# Tuning a minibinder against a haloacid dehalogenase

A proline sits amid a run of leucines in this haloacid dehalogenase from Gammaproteobacteria, part of a greasy helical surface with arginines nearby. That surface is the target for an 87-residue, three-helix minibinder. None of these binders has been made or assayed, so every structure and binding effect is a prediction.

Target sequence: MVRVSRVVLFDFDGTLIRGDCVSALLRRLLYASHWRRVLALLALPLVLGFLHWRTARLPATFYLWLATVGRSEAAWRQACAAFVVDFTRDPQRRIMRVAMQRLRAHLAAGDRVYIVTAANESLAQALWAAIDGPPVSAIIGSRLRRGFAGWLWAFHCFGPRKLLALAQAGVQPPFAVAYSDSYRDLPMLGAARQRVLVEPSARSERSVRRALGAIEVIRD

Starting binder: MTAKKIVDVLYEFSLHNPLVKKLYALANQIIDLFEEIAELEDAGDEDNEEEIKELKKELKKKYKEFFKTYKKMFKEFLKEIKKEIKQ

Here is the predicted structure of the unmutated complex.
Amino acid sequence: MVRVSRVVLFDFDGTLIRGDCVSALLRRLLYASHWRRVLALLALPLVLGFLHWRTARLPATFYLWLATVGRSEAAWRQACAAFVVDFTRDPQRRIMRVAMQRLRAHLAAGDRVYIVTAANESLAQALWAAIDGPPVSAIIGSRLRRGFAGWLWAFHCFGPRKLLALAQAGVQPPFAVAYSDSYRDLPMLGAARQRVLVEPSARSERSVRRALGAIEVIRD
Amino acid sequence: MTAKKIVDVLYEFSLHNPLVKKLYALANQIIDLFEEIAELEDAGDEDNEEEIKELKKELKKKYKEFFKTYKKMFKEFLKEIKKEIKQ
């Protein structure tokens, strides 16, 4: 008798891997150029003027474009490839061990595991391969488009939009378990029957408990 | 990419310039205040109205201090640009 497989959701940055891959990539690209760095600093008021999640795509898109404008698609692919090598030079230090153990246990139990990330899908896929991540049902993330001689966010898989991305991929509730490190994933966490915080900040732990009640916290 | 992560991208600028260091600190304080206000507003508890009002007052104060500091930093950048053009 075949049982219906459970759907299990994992955030990527801060949950399965240490750090934030897109911000690390953008820092690398911005710091390689004096004029990009100056403009990035001067544009700080843009970030502070659009803090709400509905409008936060504007500064996120501007910083992505600023980091990539004037670079060819080939140069971008080369920069991403070099970044993946550097970011995963020591995979054991990059892997969030307790979350990875949980992901492997879910796979062994026959659960359908999805990685749902604000990172662009191709970068997340490359990083997952570089750390020898086991096959999952899908990696669902943000999407890029070319524009104005640089890259723009065509879809930003963040906050409530993670649920939209899951629906668009045909992944429907109920969700059995969701894993994240951050209160910014409250929509995804709230949609699951069980919620697990992976090495959360004190703020994230407090905020998620307040909003959702019962949570599990795992730490190495 | 969150506002906090964008500001963190700029962290290394803060290490070598006191005005940029102050801007970095103010930006983080503004983000923290904004998110705390949003959290309280989403909860919808009428008992939070006075706290929200006080946090918004503090937020407005931090925005004023941020732009005052930003204007000073911008003036310093213009002075450096003028020097380089004249050389």

At the outset, the binder's first helix lies against target Y31, R37 and neighboring nonpolar residues. Its second reaches target L48, L51 and H52, and its third lays aromatic rings along target L41, L42 and P45. All mutations are in the binder, and each mutant is compared with its parent, the best design up to that point.

## Mutant 1: F13L and F34H

Binder F13 rests against target Y31 and R37, and binder F34 against target L51 and H52. With both replaced, predicted affinity falls sharply. L13 finds no steady partner, and H34 keeps only target L51. Two large nonpolar rings give way to a smaller side chain and a more polar one, probably burying less surface. The parent stays.

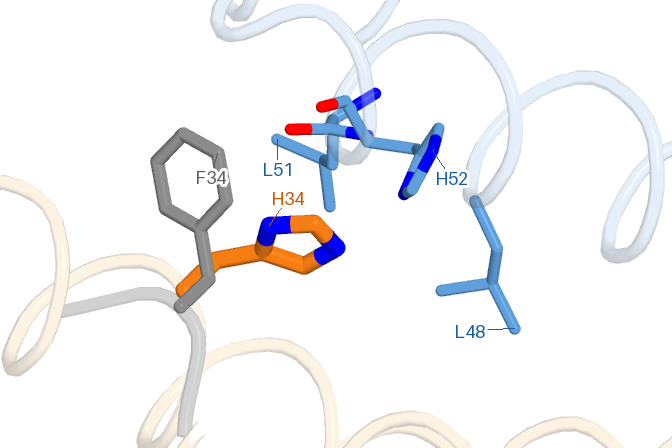
F34H near target L48, L51 and H52, with the old side chain gray, the new one orange and target residues blue. Here and below, any dashes link polar atoms that lie close in one sampled model; the discussion ignores those that don't recur across predictions.

## Mutant 2: L10F, F13R and Y70F

Binder L10 nestles among target A40, L41 and L44, while F13 meets target Y31 and R37. Binder Y70 covers target L42 and P45 and hydrogen-bonds to the L42 backbone. The trio is computed to be highly unfavorable and is dropped. The binder shifts, F10 moves to target V38 and L41, and R13 has no lasting contact. F70 keeps its packing but lacks the hydroxyl for the hydrogen bond. Any of these could contribute.

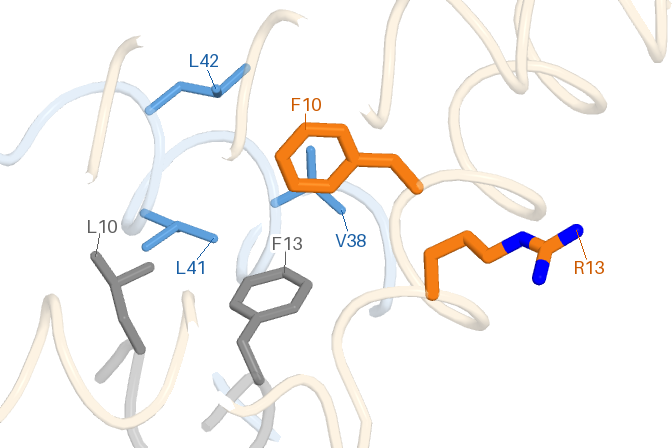
L10F and F13R with target V38, L41 and L42, the old binder overlaid on the new pose.

## Mutant 3: K5Q and F67L

Binder K5 forms a salt bridge with target D20, and F67 leans on target P45. Predicted affinity decreases, so the parent is retained. Q5 still reaches target D20 through a neutral hydrogen bond, but L67 loses the proline. Aromatic faces pack well against proline rings, and leucine may be too short to substitute here.

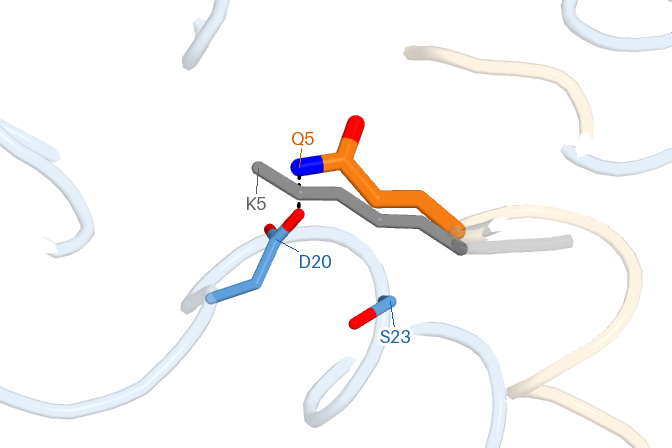
K5Q beside target D20 and S23.

## Mutant 4: L10F and Y11F

Binder L10 touches target A40, L41 and L44, whereas Y11 has no steady partner. This mutant is expected to be a much weaker binder and is discarded. The pose moves, with F10 again at target V38 and L41, and F11 now against target H34 and R37. The ring at position 10 may not fit the space that leucine fills.

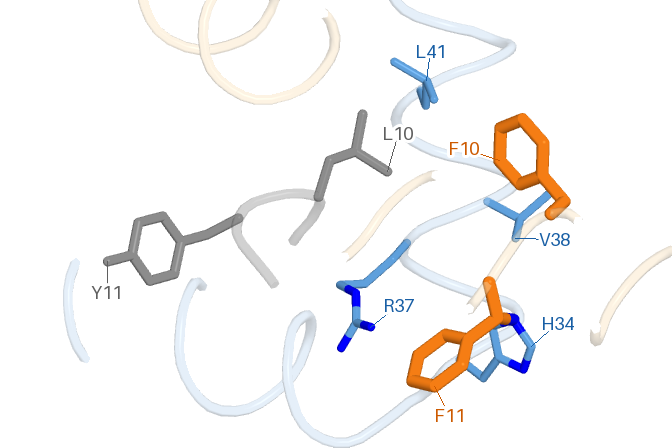
L10F and Y11F with target H34, R37, V38 and L41, the old binder overlaid on the new pose.

## Mutant 5: F34M, E39Q and F67Y

Binder F34 contacts target L51 and H52, and F67 contacts target P45. Binder E39 makes salt bridges to target R203 and R206 and a hydrogen bond to target S207. Predicted affinity drops steeply, and the parent stands. No reliable pose emerges, so new contacts cannot be read. Losing both a ring and the charge that pairs with the arginines is a plausible cause.

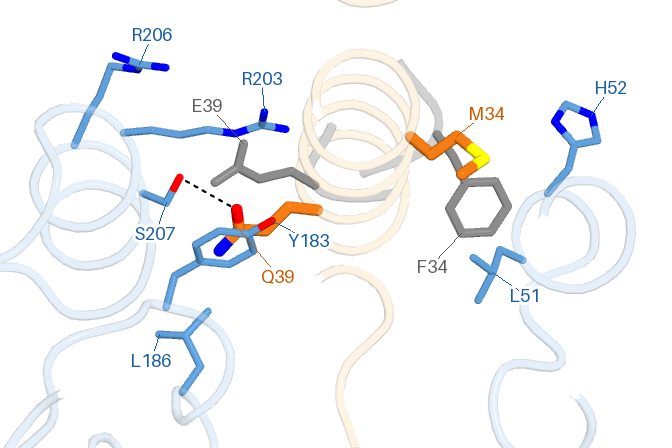
E39Q and F34M near target L51, H52, R203, R206 and S207.

## Mutant 6: F66L and Y70L

Binder F66 spans target L44, P45 and L48, while Y70 covers target L42 and P45 and bonds to the L42 backbone. The double mutation is computed to be strongly unfavorable and is not kept. The binder's placement becomes uncertain. Leucines remain hydrophobic, but they probably cannot supply the rings' broad surface, and they offer no hydroxyl.

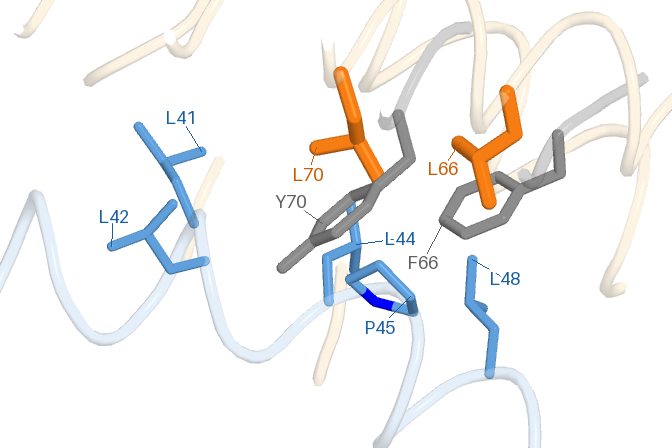
Y70L and F66L along target L41, L42, L44, P45 and L48.

## Mutant 7: D8P, E12V and I30V

Binder D8 grazes target R27, E12 touches target Y31 and shares a backbone hydrogen bond with it, and I30 meets target L48. A large decrease in predicted affinity leaves the parent in place. There is no trustworthy pose to inspect. Proline lacks the amide hydrogen a helix needs, so it may disrupt the first helix, though the valines could also matter.

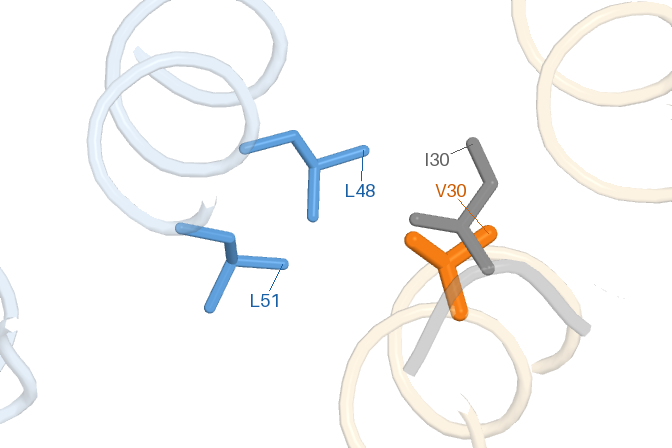
I30V near target L48 and L51.

## Mutant 8: I6R, L10F and F13Y

Binder I6 sits among target V47, P59 and Y63. Binder L10 contacts target A40, L41 and L44, and F13 contacts target Y31 and R37. The result is expected to bind far more weakly and is set aside. In the shifted pose, neither R6 nor Y13 holds a contact, and F10 once more lies at target V38 and L41. Arginine's charge probably suits the largely nonpolar patch poorly.

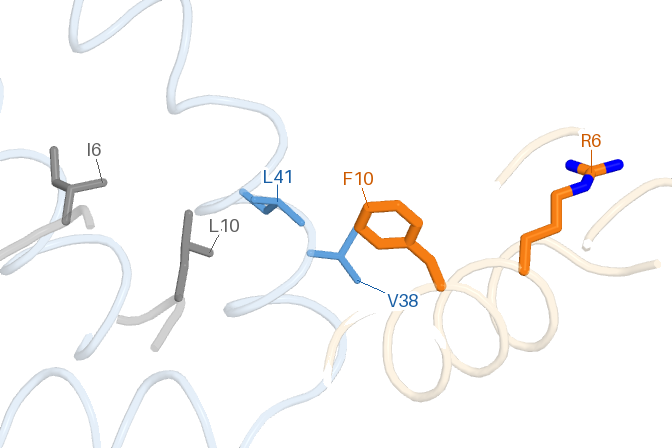
L10F and I6R with target V38 and L41, the old binder overlaid on the new pose.

## Mutant 9: K5Q and F13L

Binder K5 pairs with target D20, and F13 lies against target Y31 and R37. Predicted affinity rises, and this mutant becomes the parent. Q5 hydrogen-bonds to target D20, while L13 keeps both of its predecessor's partners and adds a backbone hydrogen bond with target Y31. Leucine may let the helix settle more closely, although neither mutation is tried alone. Both appeared in earlier losing mutants, which directs suspicion toward their companions there, F67L and F34H.

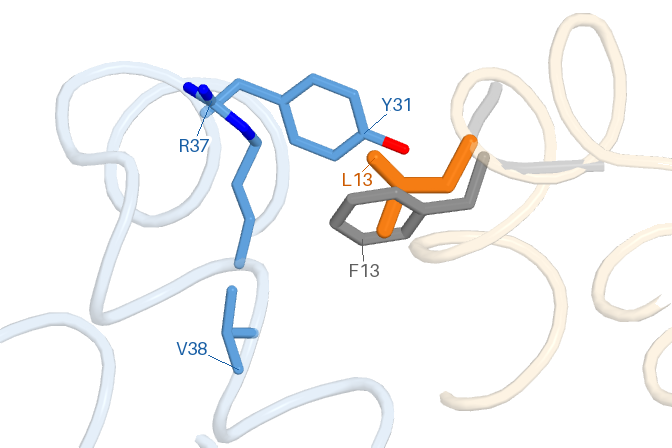
F13L beside target Y31, R37 and V38.

## Mutant 10: F67L and M73F

Binder F67 touches target P45, and M73 touches target L41. Together, the mutations are computed to be very unfavorable, and neither is carried forward from here. F73 retains target L41, but L67 again loses the proline, and binder V9 loses its contacts with target S23 and Y31. As in mutant 3, the missing ring at position 67 is a likely culprit.

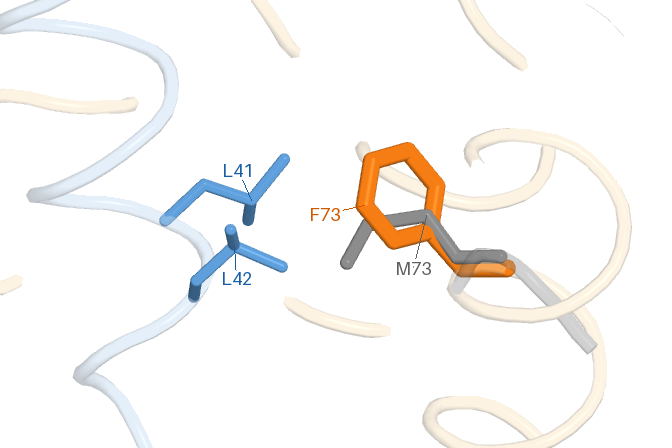
M73F near target L41 and L42.

## Mutant 11: M1Q, K22E and M73F

Binder M1 contacts target V22, S23 and L26 and makes a backbone hydrogen bond with target H156. Binder K22 has no steady partner, and M73 meets target L41. Predicted affinity increases, making this the new parent.

The pose shifts. Q1 only brushes target R184, E22 remains unengaged, and F73 covers both target L41 and L42. Binder T2 leaves target F158 and R184 for target F50, P59 and Y63, while binder Q5 gives up its bond to target D20. Removing the methionine may free the first helix to reseat, and the ring at 73 may add useful packing, but their shares cannot be separated.

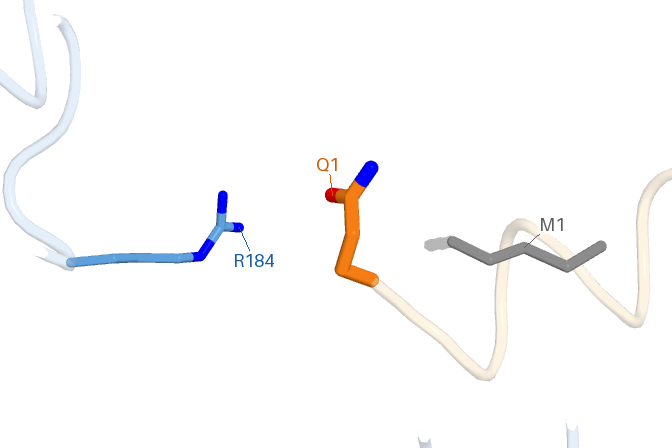
M1Q near target R184, the old binder overlaid on the new pose.

## Mutant 12: Q1M, S14T and Y24F

Binder Q1 lightly touches target R184, while S14 and Y24 make no steady contacts. This mutant is expected to be a far weaker binder, so the parent remains. No dependable pose is found. The parent's contacts do not explain so large an effect.

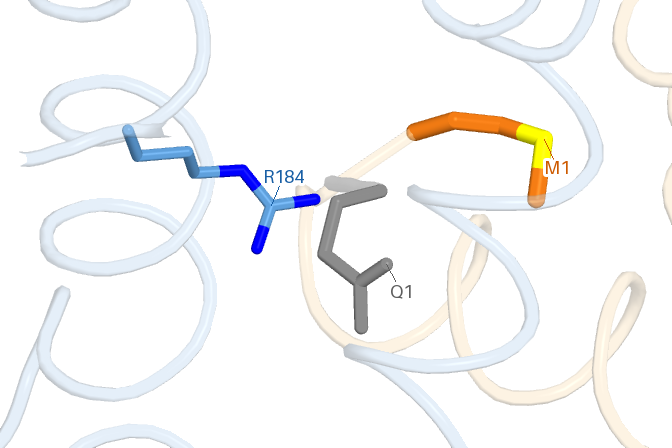
Q1M near target R184, the mutant overlaid on the parent's pose.

## Mutant 13: Y24F, G44D and F67L

Neither binder Y24 nor the loop residue G44 engages the target steadily, but F67 rests on target P45. Predicted affinity plunges, and the mutant is abandoned. Its pose is unresolved. Besides removing the ring beside the proline, it replaces a glycine, which might strain the binder's loop.

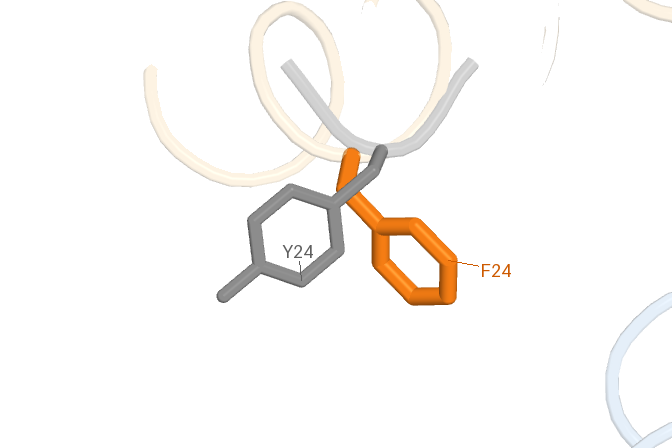
Y24F, with no target residue close enough to draw, the mutant overlaid on the parent's pose.

## Mutant 14: Q1M, Y24F and E51K

Binder Q1 skims target R184, and Y24 and E51 have no lasting partners. The combination is computed to be markedly unfavorable, leaving the parent unchanged. M1 returns to target S23 and H156, F24 reaches target L41 and L44, and K51 stays free. As the binder shifts, its T2 loses target F50, P59 and Y63. The added contacts apparently do not compensate for leaving the parent's pose.

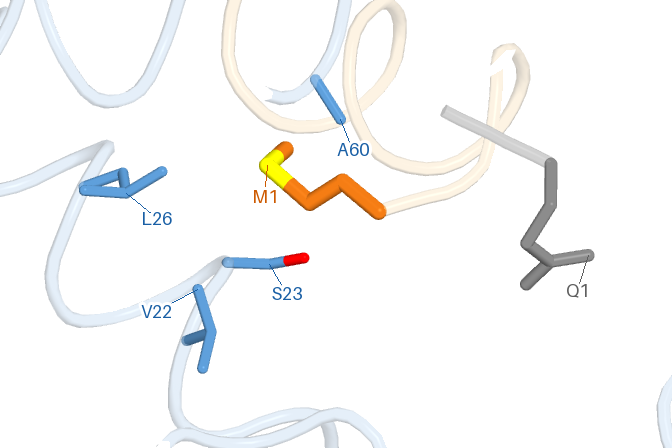
Q1M with target V22, S23, L26 and A60, the old binder overlaid on the new pose.

## Mutant 15: S14T, Y24F and F34H

Binder S14 and Y24 lack steady contacts, whereas F34 sits against target L51 and H52. Predicted affinity decreases greatly, and the parent is kept. The binder cannot be placed with confidence. Histidine may be too polar for position 34, but Y24F also recurs in losing mutants, for reasons the contacts do not reveal.

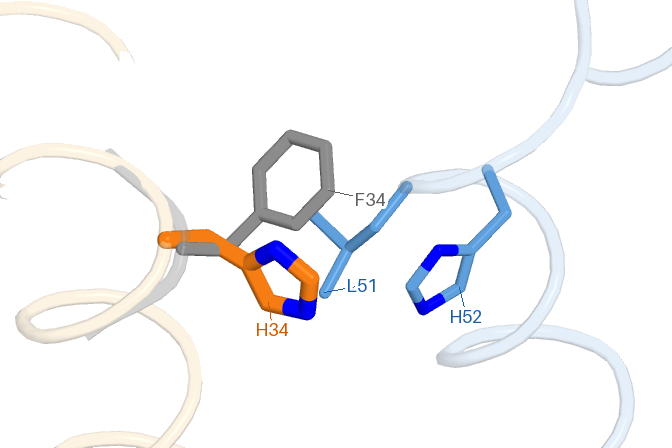
F34H near target L51 and H52, the mutant overlaid on the parent's pose.

## Mutant 16: V9S, L13I and F73Y

Binder V9 contacts target L30, Y31 and R37, L13 contacts target R37, V38 and L41, and F73 covers target L41 and L42. Much weaker binding is expected, so these mutations go no further. S9 hydrogen-bonds to target R27 and the S23 backbone, I13 moves to target R27, Y31 and R37, and Y73 keeps only target L41. Binder T2 again leaves its patch. The new hydrogen bonds seem a poor exchange for nonpolar packing.

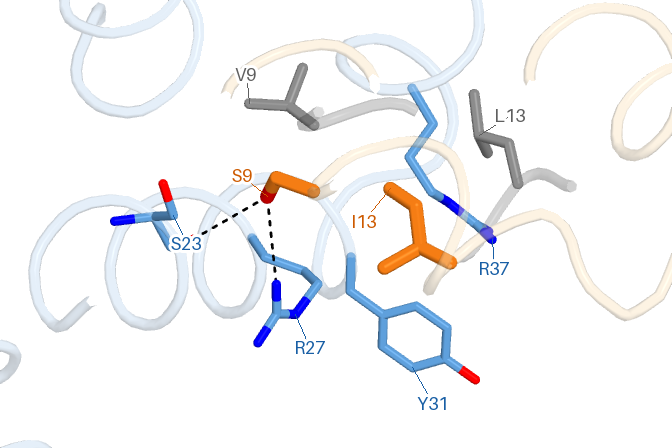
L13I and V9S with target S23, R27, Y31 and R37, the old binder overlaid on the new pose.

## Mutant 17: Q1M and F34H

Binder Q1 makes glancing contact with target R184, and F34 meets target L51 and H52. Predicted affinity falls a long way, and the parent holds. M1 reaches target L26, H34 loses target H52, and the shift takes binder T2 away from target F50, P59 and Y63. Methionine may pull the helix toward its earlier position, while histidine probably covers its site less well.

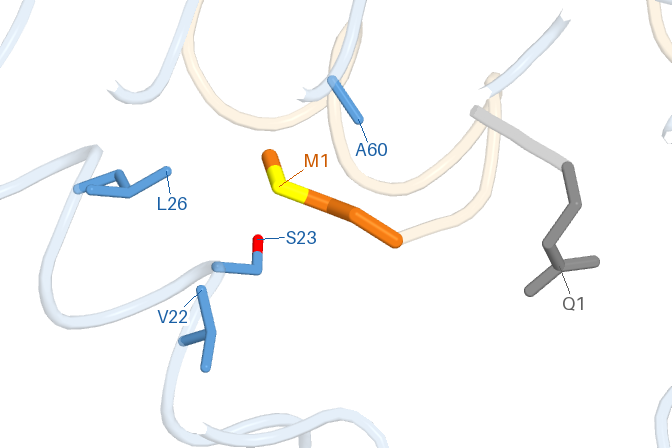
Q1M with target V22, S23, L26 and A60, the old binder overlaid on the new pose.

## What this target wants from a binder

The best design is mutant 11, carrying M1Q, K5Q, F13L, K22E and M73F. Its predicted affinity is far above that of the starting binder, and its interface is modelled with confidence.

Final binder: QTAKQIVDVLYELSLHNPLVKELYALANQIIDLFEEIAELEDAGDEDNEEEIKELKKELKKKYKEFFKTYKKFFKEFLKEIKKEIKQ

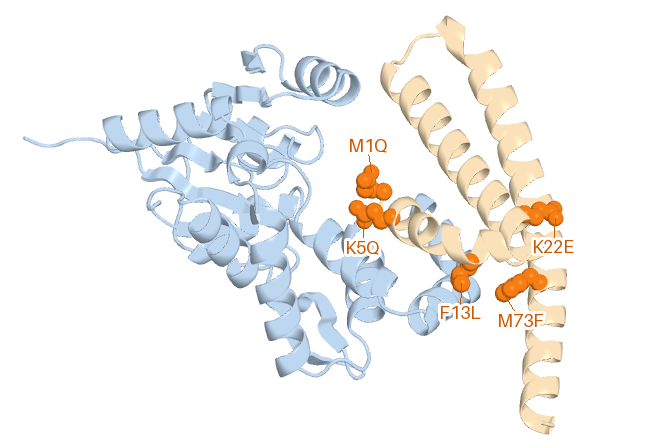
The final complex, with the target pale blue, the binder pale orange and side chains that differ from the start as orange spheres.

The predictions favor broad aromatic coverage of the target's leucines and proline. Binder F66, F67 and Y70 surround target P45, with Y70 also bonding to the backbone of target L42. Binder F73, F74 and F77 gather around that same leucine, and binder F34 meets target L51 and H52.

On the first helix, they favor aliphatic side chains: binder I6 against target V47, F62 and Y63, and binder V9, L10 and L13 along the surface from target L30 to L44. The preferred pose has glutamine at binder position 1, binder T2 against target F50, P59 and Y63, and binder Q5 bonded to target S23. Around this core, binder D8, E39 and D42 form salt bridges with target R27, R206 and R203, respectively.

Because every mutant combines changes, the warnings are inferences. The predictions argue against giving up the rings at binder positions 34, 66, 67 and 70, enlarging L10 to phenylalanine, or putting charged or polar side chains at 6 and 9. They also discourage proline within the first helix, Y24F, and restoring methionine at position 1 in the final design.